Biochemist: The target is an ACB domain-containing protein from Paramecium, possibly just one domain of it: MSTVQERFDLVQKFIKSGNTGGKELDNSQKLQLYALFKQISEGPCKGSAPSKLKVVERAKYDAWKKLGSISKEKAQEQYIKVIEGVWPKWNEKAKL

The starting nanobody, numbered sequentially along its chain, is: QVQLQESGGGLVQSGGSLRLSCAASRNASSPVKTGWYRQAPGNQRELVASINSEGITNYVDSVKGRFTISRDIAENTVYLQMNSLNPEDTAVYYCKGYFYIDGMLLSYWGKGTQVTVSS

This is the structural model for those sequences.
Amino acid sequence: MSTVQERFDLVQKFIKSGNTGGKELDNSQKLQLYALFKQISEGPCKGSAPSKLKVVERAKYDAWKKLGSISKEKAQEQYIKVIEGVWPKWNEKAKL
Amino acid sequence: QVQLQESGGGLVQSGGSLRLSCAASRNASSPVKTGWYRQAPGNQRELVASINSEGITNYVDSVKGRFTISRDIAENTVYLQMNSLNPEDTAVYYCKGYFYIDGMLLSYWGKGTQVTVSS
């Protein structure tokens, strides 16, 4: 079991706790985390792109597709980095 | 995606009670945390009470002992019981739900319900 997996699990515990204060994710951060979470849970993006007229669906597809074949572990590292950028002290709150 | 619907507002005399409901849309998961907020004319929207998935509640001092936040998990609904209302409680009341979706905590506001407390 990698230390990355353990840290990812703790980050998920932090998110699920709701102890995130009043700080909100912006749209770019939401897309990054969506893509990384999909890579972690389902692997690299498959299938064809949605219509460009479906703006949100296409943006989600593009963000996920852009990750290419990065490993689950690498995706977890990047996910944690995004969370740390928003909540630098997330690890202190997860222990509560 | 997630839709929150407040209900239970209205006009009530000072000293009276109202119970507000915040129902999440049928396809929504249970929220990780729900808060009731209020906004009087000319003021910022302020937190009144919150409840998390463990049932831990928080209240602002001005409503402690008078307001009770609770939830019905089966109905995916959060309530605010407001007792001993006074004119200073007059505001639009909003619920805000925080949901764990795709590894993220995403928040949604309800449309609000008017509460008016007359002398």

Structural biologist: Every structure and effect here comes from comparing computed models, not from measurement.

Biochemist: The first step is G103V, in the binder's CDR3, where glycine's backbone hydrogen-bonds to target Y79. Is it likely to make the binder stickier?

Structural biologist: No, likely far less sticky. The model cannot place this variant reliably. A branched side chain may crowd the backbone's approach to Y79.

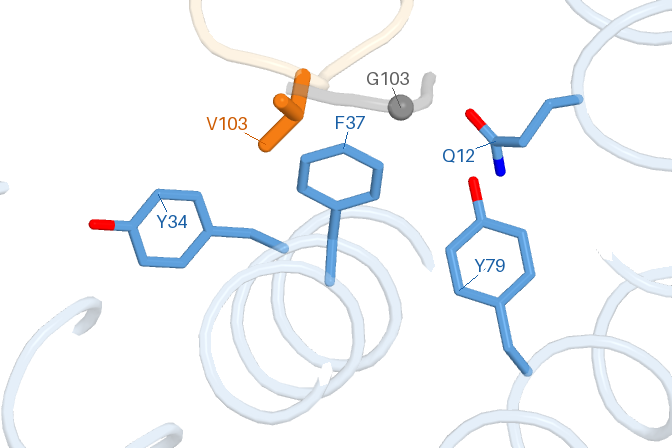
G103V near target Q12, Y34, F37 and Y79, with the old side chain gray, the new one orange and target residues blue. Throughout, dashed lines are the polar contacts of just the one model drawn; a bond that most other predictions lack is treated as absent in the text.

Biochemist: Next, G103M comes with K96Y, replacing the CDR3 lysine that forms a salt bridge with target E24. Would that be a step backward?

Structural biologist: Yes, predicted binding worsens greatly, and no convincing arrangement emerges. Losing the charge pair or crowding position 103 could each be responsible.

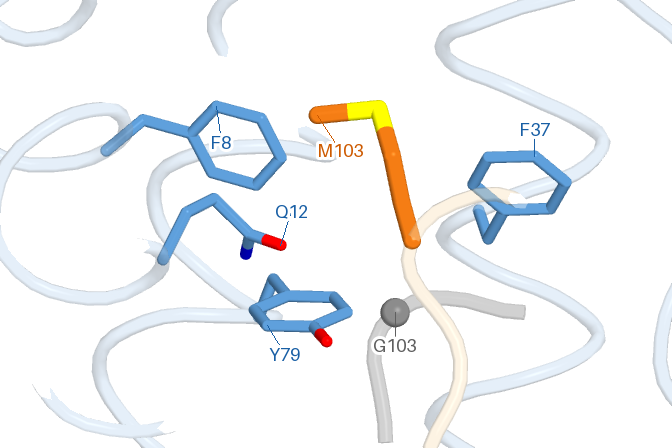
G103M near target F8, Q12, F37 and Y79.

Biochemist: In CDR3, Y98 grazes target E24, while Y100 hydrogen-bonds to target Q12 and rests against I15 and K16. Might Y98T with Y100W bind more poorly?

Structural biologist: Yes, poorer binding is expected. W100 keeps I15 and K16 and reaches F37 but loses the Q12 bond, and T98 has no lasting contact. The binder shifts, breaking its S107 bond to target E24. Tryptophan's bulk may contribute, though the mutations aren't separated.

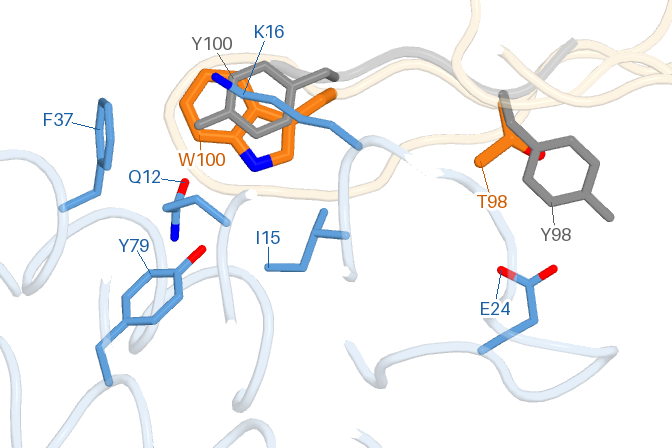
Y100W and Y98T near target Q12, I15, K16, E24 and F37.

Biochemist: CDR3's L105 lies against target T20. Is L105Y likely to make the binder stickier?

Structural biologist: Yes, likely stickier, and it becomes the best design so far. Tyrosine hydrogen-bonds to T20 and reaches target I15, L25 and W87, plausibly covering that hydrophobic patch better. Binder V32, K33 and N52 also engage the target's G18–G21 loop, although binder M104 loses target L25 and L33.

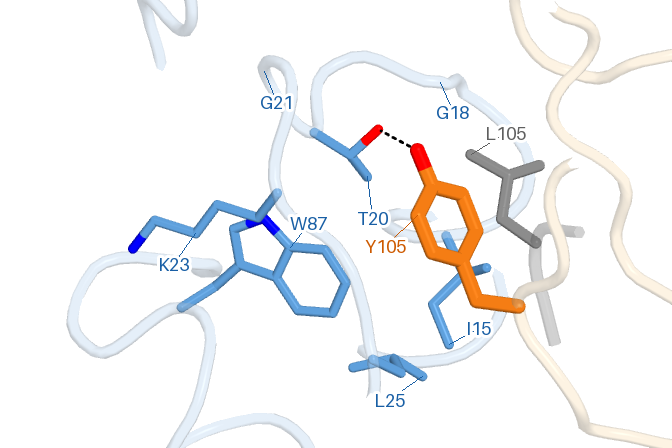
L105Y near target I15, T20, L25 and W87.

Biochemist: Keeping Y105, would S53H be a step backward? This CDR2 serine hydrogen-bonds to the backbone of target K16 and S17.

Structural biologist: Yes, predicted binding worsens sharply. Histidine keeps only the K16 bond, and binder K33 loses its bond to target G21. The ring probably fits poorly so close to the target's backbone.

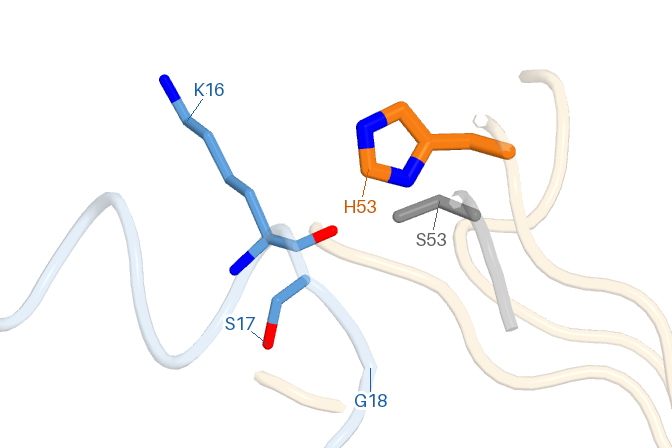
S53H near target K16, S17 and G18.

Biochemist: CDR3's D102 sits against target Y34. Might the D102V variant bind more poorly?

Structural biologist: Yes, poorer binding is expected. Valine touches both Y34 and F37, while binder Y105 loses target L25. The contacts don't clearly explain the decline; perhaps aspartate's charge suits nearby target K60.

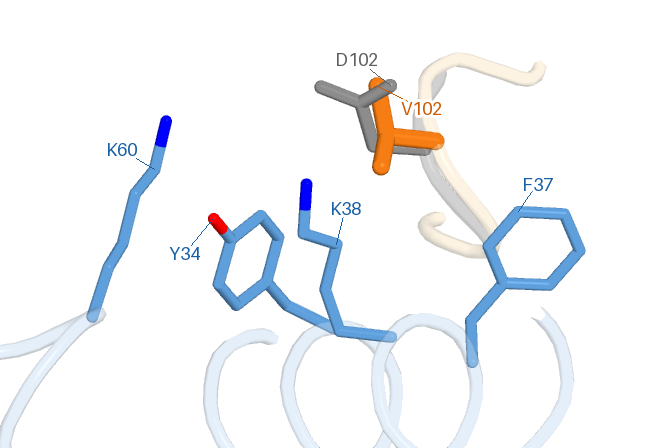
D102V near target Y34, F37, K38 and K60.

Biochemist: CDR3's M104 nestles against target K30 and Y34. Is M104H likely to make the binder stickier?

Structural biologist: No, likely much less sticky. Histidine retains only Y34. Despite new bonds elsewhere, binder G103 loses its bond to target Y79, and binder Y105 its bond to T20. Flexible, nonpolar methionine may seat the loop better than a polar ring.

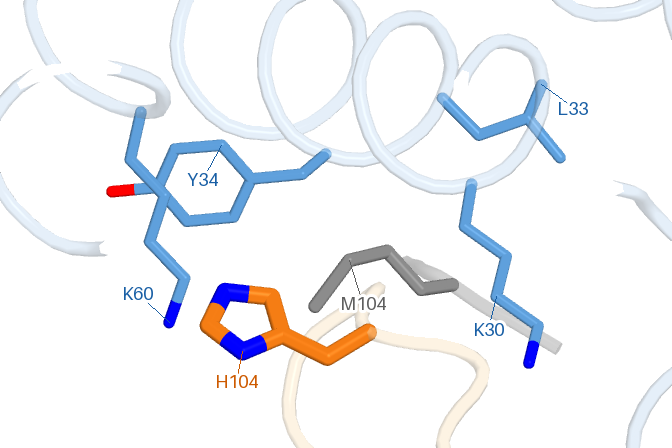
M104H near target K30, L33, Y34 and K60.

Biochemist: Would Y100L be a step backward? The binder's tyrosine touches target Q12, I15 and K16, and hydrogen-bonds to Q12.

Structural biologist: Yes, predicted binding falls a long way. Leucine keeps I15 and K16 but leaves Q12, and binder V32, K33 and N52 lose contacts with the G18–G21 loop. A flat ring may brace the binder better against this helix.

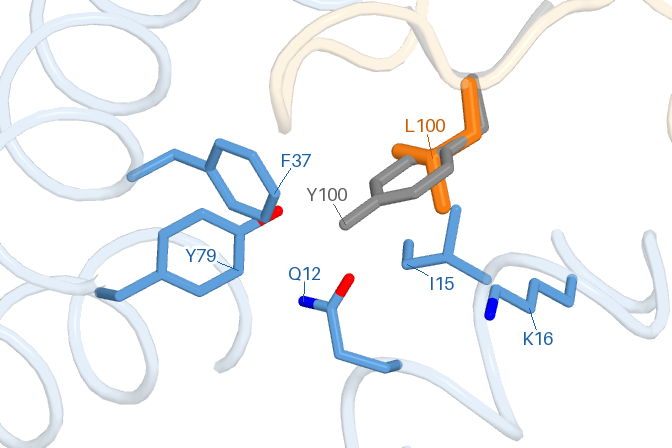
Y100L near target Q12, I15 and K16.

Biochemist: In CDR1, V32 leans against target K16 and G18. Might V32E bind more poorly?

Structural biologist: Yes, far poorer binding is expected, with no trustworthy placement. Although K16 is positive, the spot may be too snug for a longer, charged side chain that prefers water.

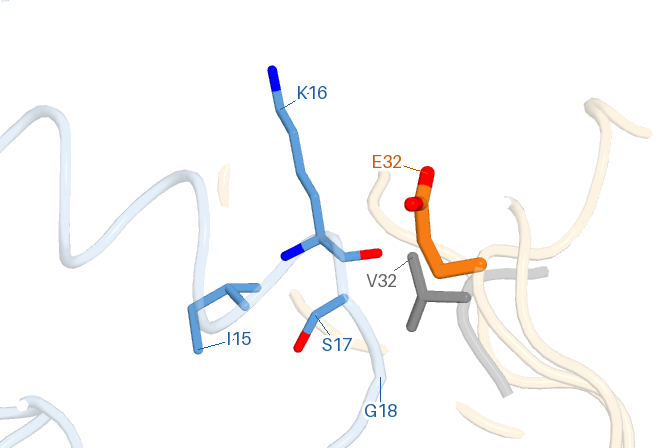
V32E near target I15, K16, S17 and G18.

Biochemist: CDR2's N52 hydrogen-bonds to target S17's backbone and touches G18. Is N52D likely to make the binder stickier when paired with Y100S, which removes the ring beside target Q12, I15 and K16?

Structural biologist: No, likely far less sticky, and the complex is uncertain. Aspartate lacks asparagine's hydrogen-bond donor, and serine covers little of the helix. Either could matter.

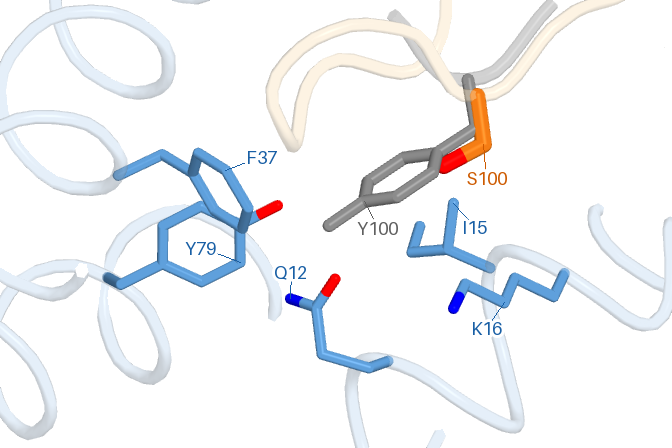
Y100S near target Q12, I15 and K16.

Biochemist: CDR1's K33 hydrogen-bonds to target G21's backbone, as binder S53 does to K16 and S17. Would K33N with S53D be a step backward?

Structural biologist: Yes, predicted binding drops steeply, and the model finds no dependable fit. Aspartate may repel the backbone carbonyls at the helix's end, but the shorter side chain at 33 could contribute too.

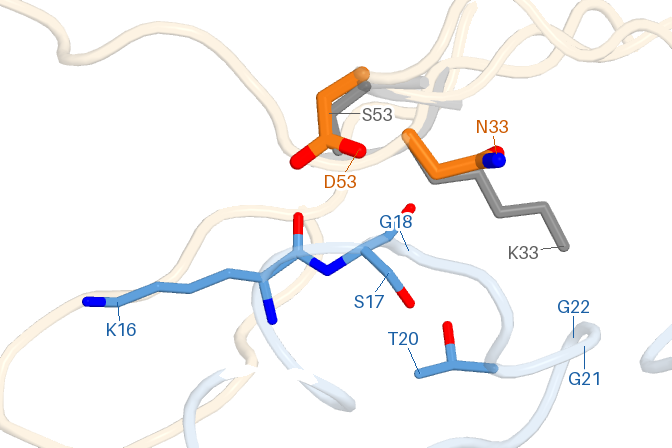
K33N and S53D, laid onto the earlier design's pose, near target K16, S17, G18 and G21.

Biochemist: Binder G103 bonds to target Y79, while binder Y105 bonds to T20 and covers I15, L25 and W87. Might G103F with Y105E bind more poorly?

Structural biologist: Yes, much poorer binding is expected. F103 keeps the Y79 bond and adds target F8, Q12, F37 and I40, so a large residue can fit there. E105 holds only T20. Putting a charge beside the hydrophobic patch may be the cost, but neither mutation is isolated.

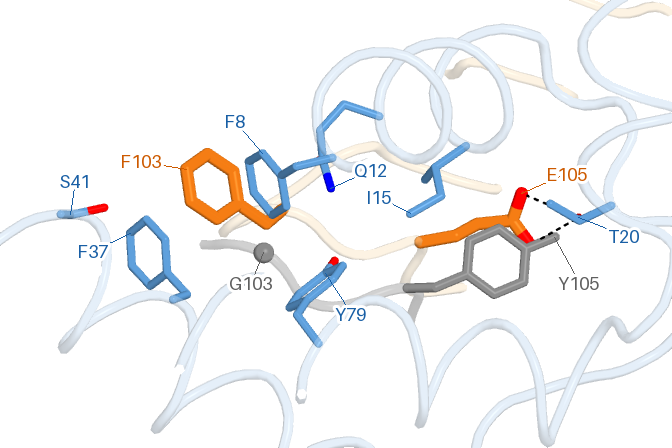
Y105E and G103F near target F8, I15, T20, F37 and Y79.

Biochemist: S53G removes the binder's hydroxyl beside the backbone of target K16 and S17. Is that likely to make it stickier?

Structural biologist: No, likely far less sticky. Glycine merely brushes S17, the hydrogen bonds vanish, and binder N52 leaves target G18. Smallness alone seems insufficient; the hydroxyl probably anchors CDR2.

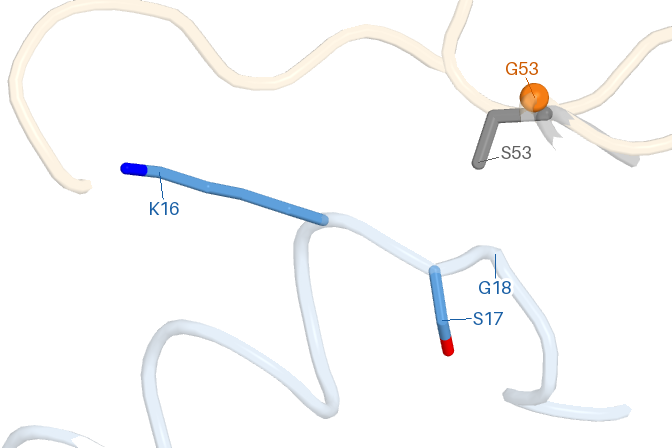
S53G near target K16, S17 and G18.

Biochemist: S53Y replaces that same serine, and Y98S replaces a binder tyrosine skimming target G22, K23 and E24. Would the pair be a step backward?

Structural biologist: Yes, predicted binding worsens greatly, with no credible placement. Crowding at 53 would agree with the histidine result, though Y98S may share the blame.

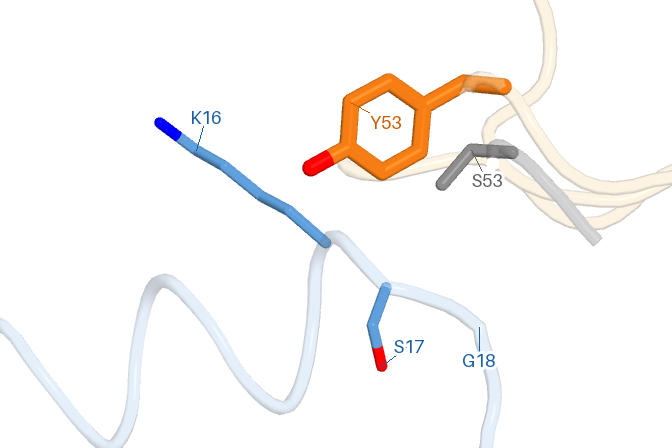
S53Y near target K16, S17 and G18.

Biochemist: CDR2's E54 touches target S17, and CDR3's S107 hydrogen-bonds to target E24. Might E54R with S107L bind more poorly?

Structural biologist: Yes, far poorer binding is expected. R54 makes no consistent contact, L107 touches E24 without bonding, and binder V32, K33 and N52 lose contacts with the G18–G21 loop. The charge reversal or the lost hydroxyl might unsettle the fit.

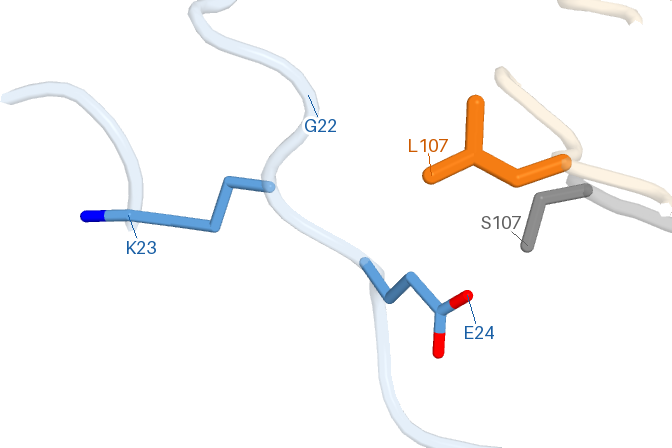
S107L near target G22, K23 and E24.

Biochemist: Binder K33 bonds to target G21's backbone, and binder Y100 to Q12 while touching I15 and K16. Is K33Y with Y100F likely to make the binder stickier?

Structural biologist: Yes, likely stickier, and both join Y105 in the best design so far. F100 still touches Q12, I15 and K16, so the hydroxyl appears dispensable. Y33 lies against target G21 and G22, and binder Y98 now bonds to G22's backbone. Glycines may offer a ring a flat resting place, but the credit can't be divided.

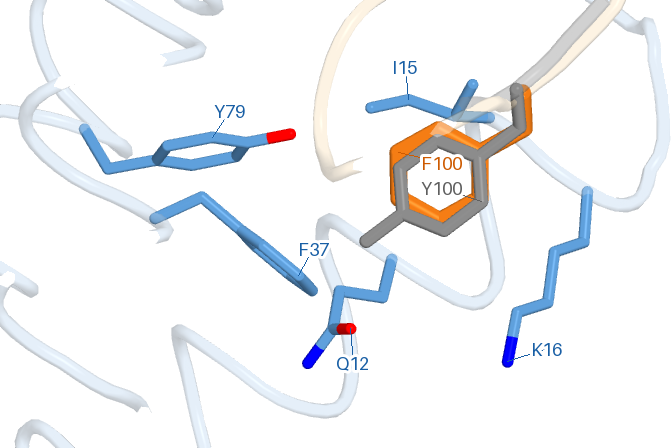
Y100F near target Q12, I15 and K16.

Biochemist: In that design, binder Y98 bonds to target G22, while binder Y105 bonds to T20 and G21 and touches L25 and W87. Would Y98D with Y105L be a step backward?

Structural biologist: No, a predicted step forward, and both are kept. L105 gives up the hydrogen bonds but holds L25 and W87, which it didn't touch at the start. D98 only grazes target G22 and K23. Binder K96 now bonds to G22's backbone and lies closely against E24, while binder S107 loses its E24 bond and F100 leaves Q12. Removing the ring at 98 may let K96 settle in, though neither mutation is tested alone.

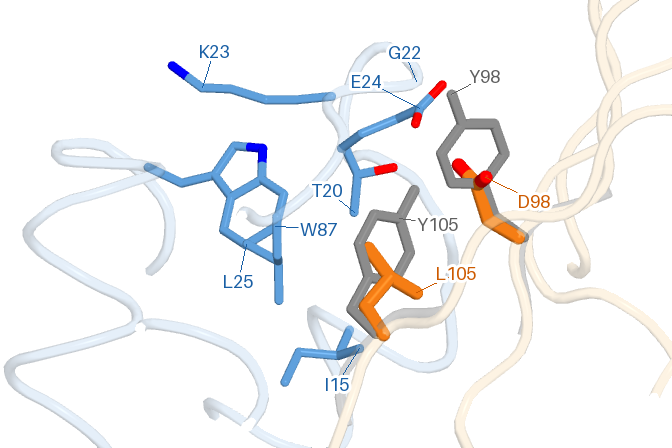
Y105L and Y98D near target G22, K23, E24, L25 and W87.

Biochemist: Which design comes out best overall?

Structural biologist: That one, with K33Y, Y98D and Y100F, and leucine restored at 105. Its interface is confidently modelled, and it is predicted to bind far better than the starting nanobody: QVQLQESGGGLVQSGGSLRLSCAASRNASSPVYTGWYRQAPGNQRELVASINSEGITNYVDSVKGRFTISRDIAENTVYLQMNSLNPEDTAVYYCKGDFFIDGMLLSYWGKGTQVTVSS

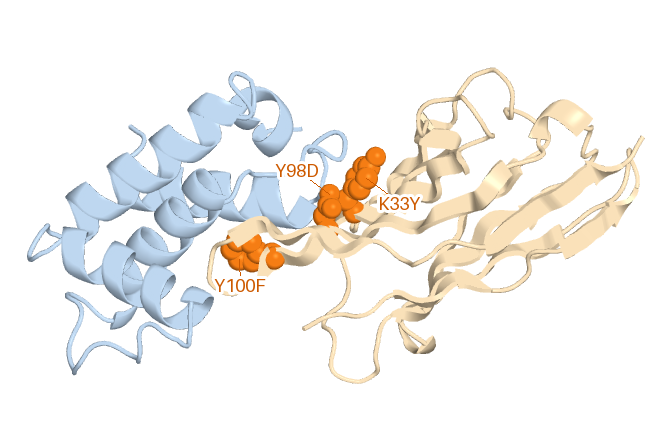
The whole final complex, with the target pale blue, the binder pale orange and side chains that differ from the start as orange spheres.

Biochemist: What does this target want from a binder?

Structural biologist: The predictions favor nonpolar contact from CDR3: a phenyl ring at 100 against target I15 and K16, methionine at 104 against K30 and Y34, and leucine or tyrosine at 105 against L25 and W87. They also favor aspartate at 102, glycine at 103 with its backbone bond to target Y79, and lysine at 96 pairing with target E24.

Along the target's K16–G22 stretch, they favor compact valine at 32 and a small hydrogen-bond donor, serine, at 53. The best design also has N52 bonding to that backbone, Y33 over the glycines and a short aspartate at 98, though the evidence for these comes from paired mutations.

They argue against a ring or glycine at 53, glutamate at 32, leucine at 100, valine at 102 or 103, and histidine at 104. Extra contacts alone don't ensure better predicted binding, and a hydrogen bond can be spared when the surrounding fit improves.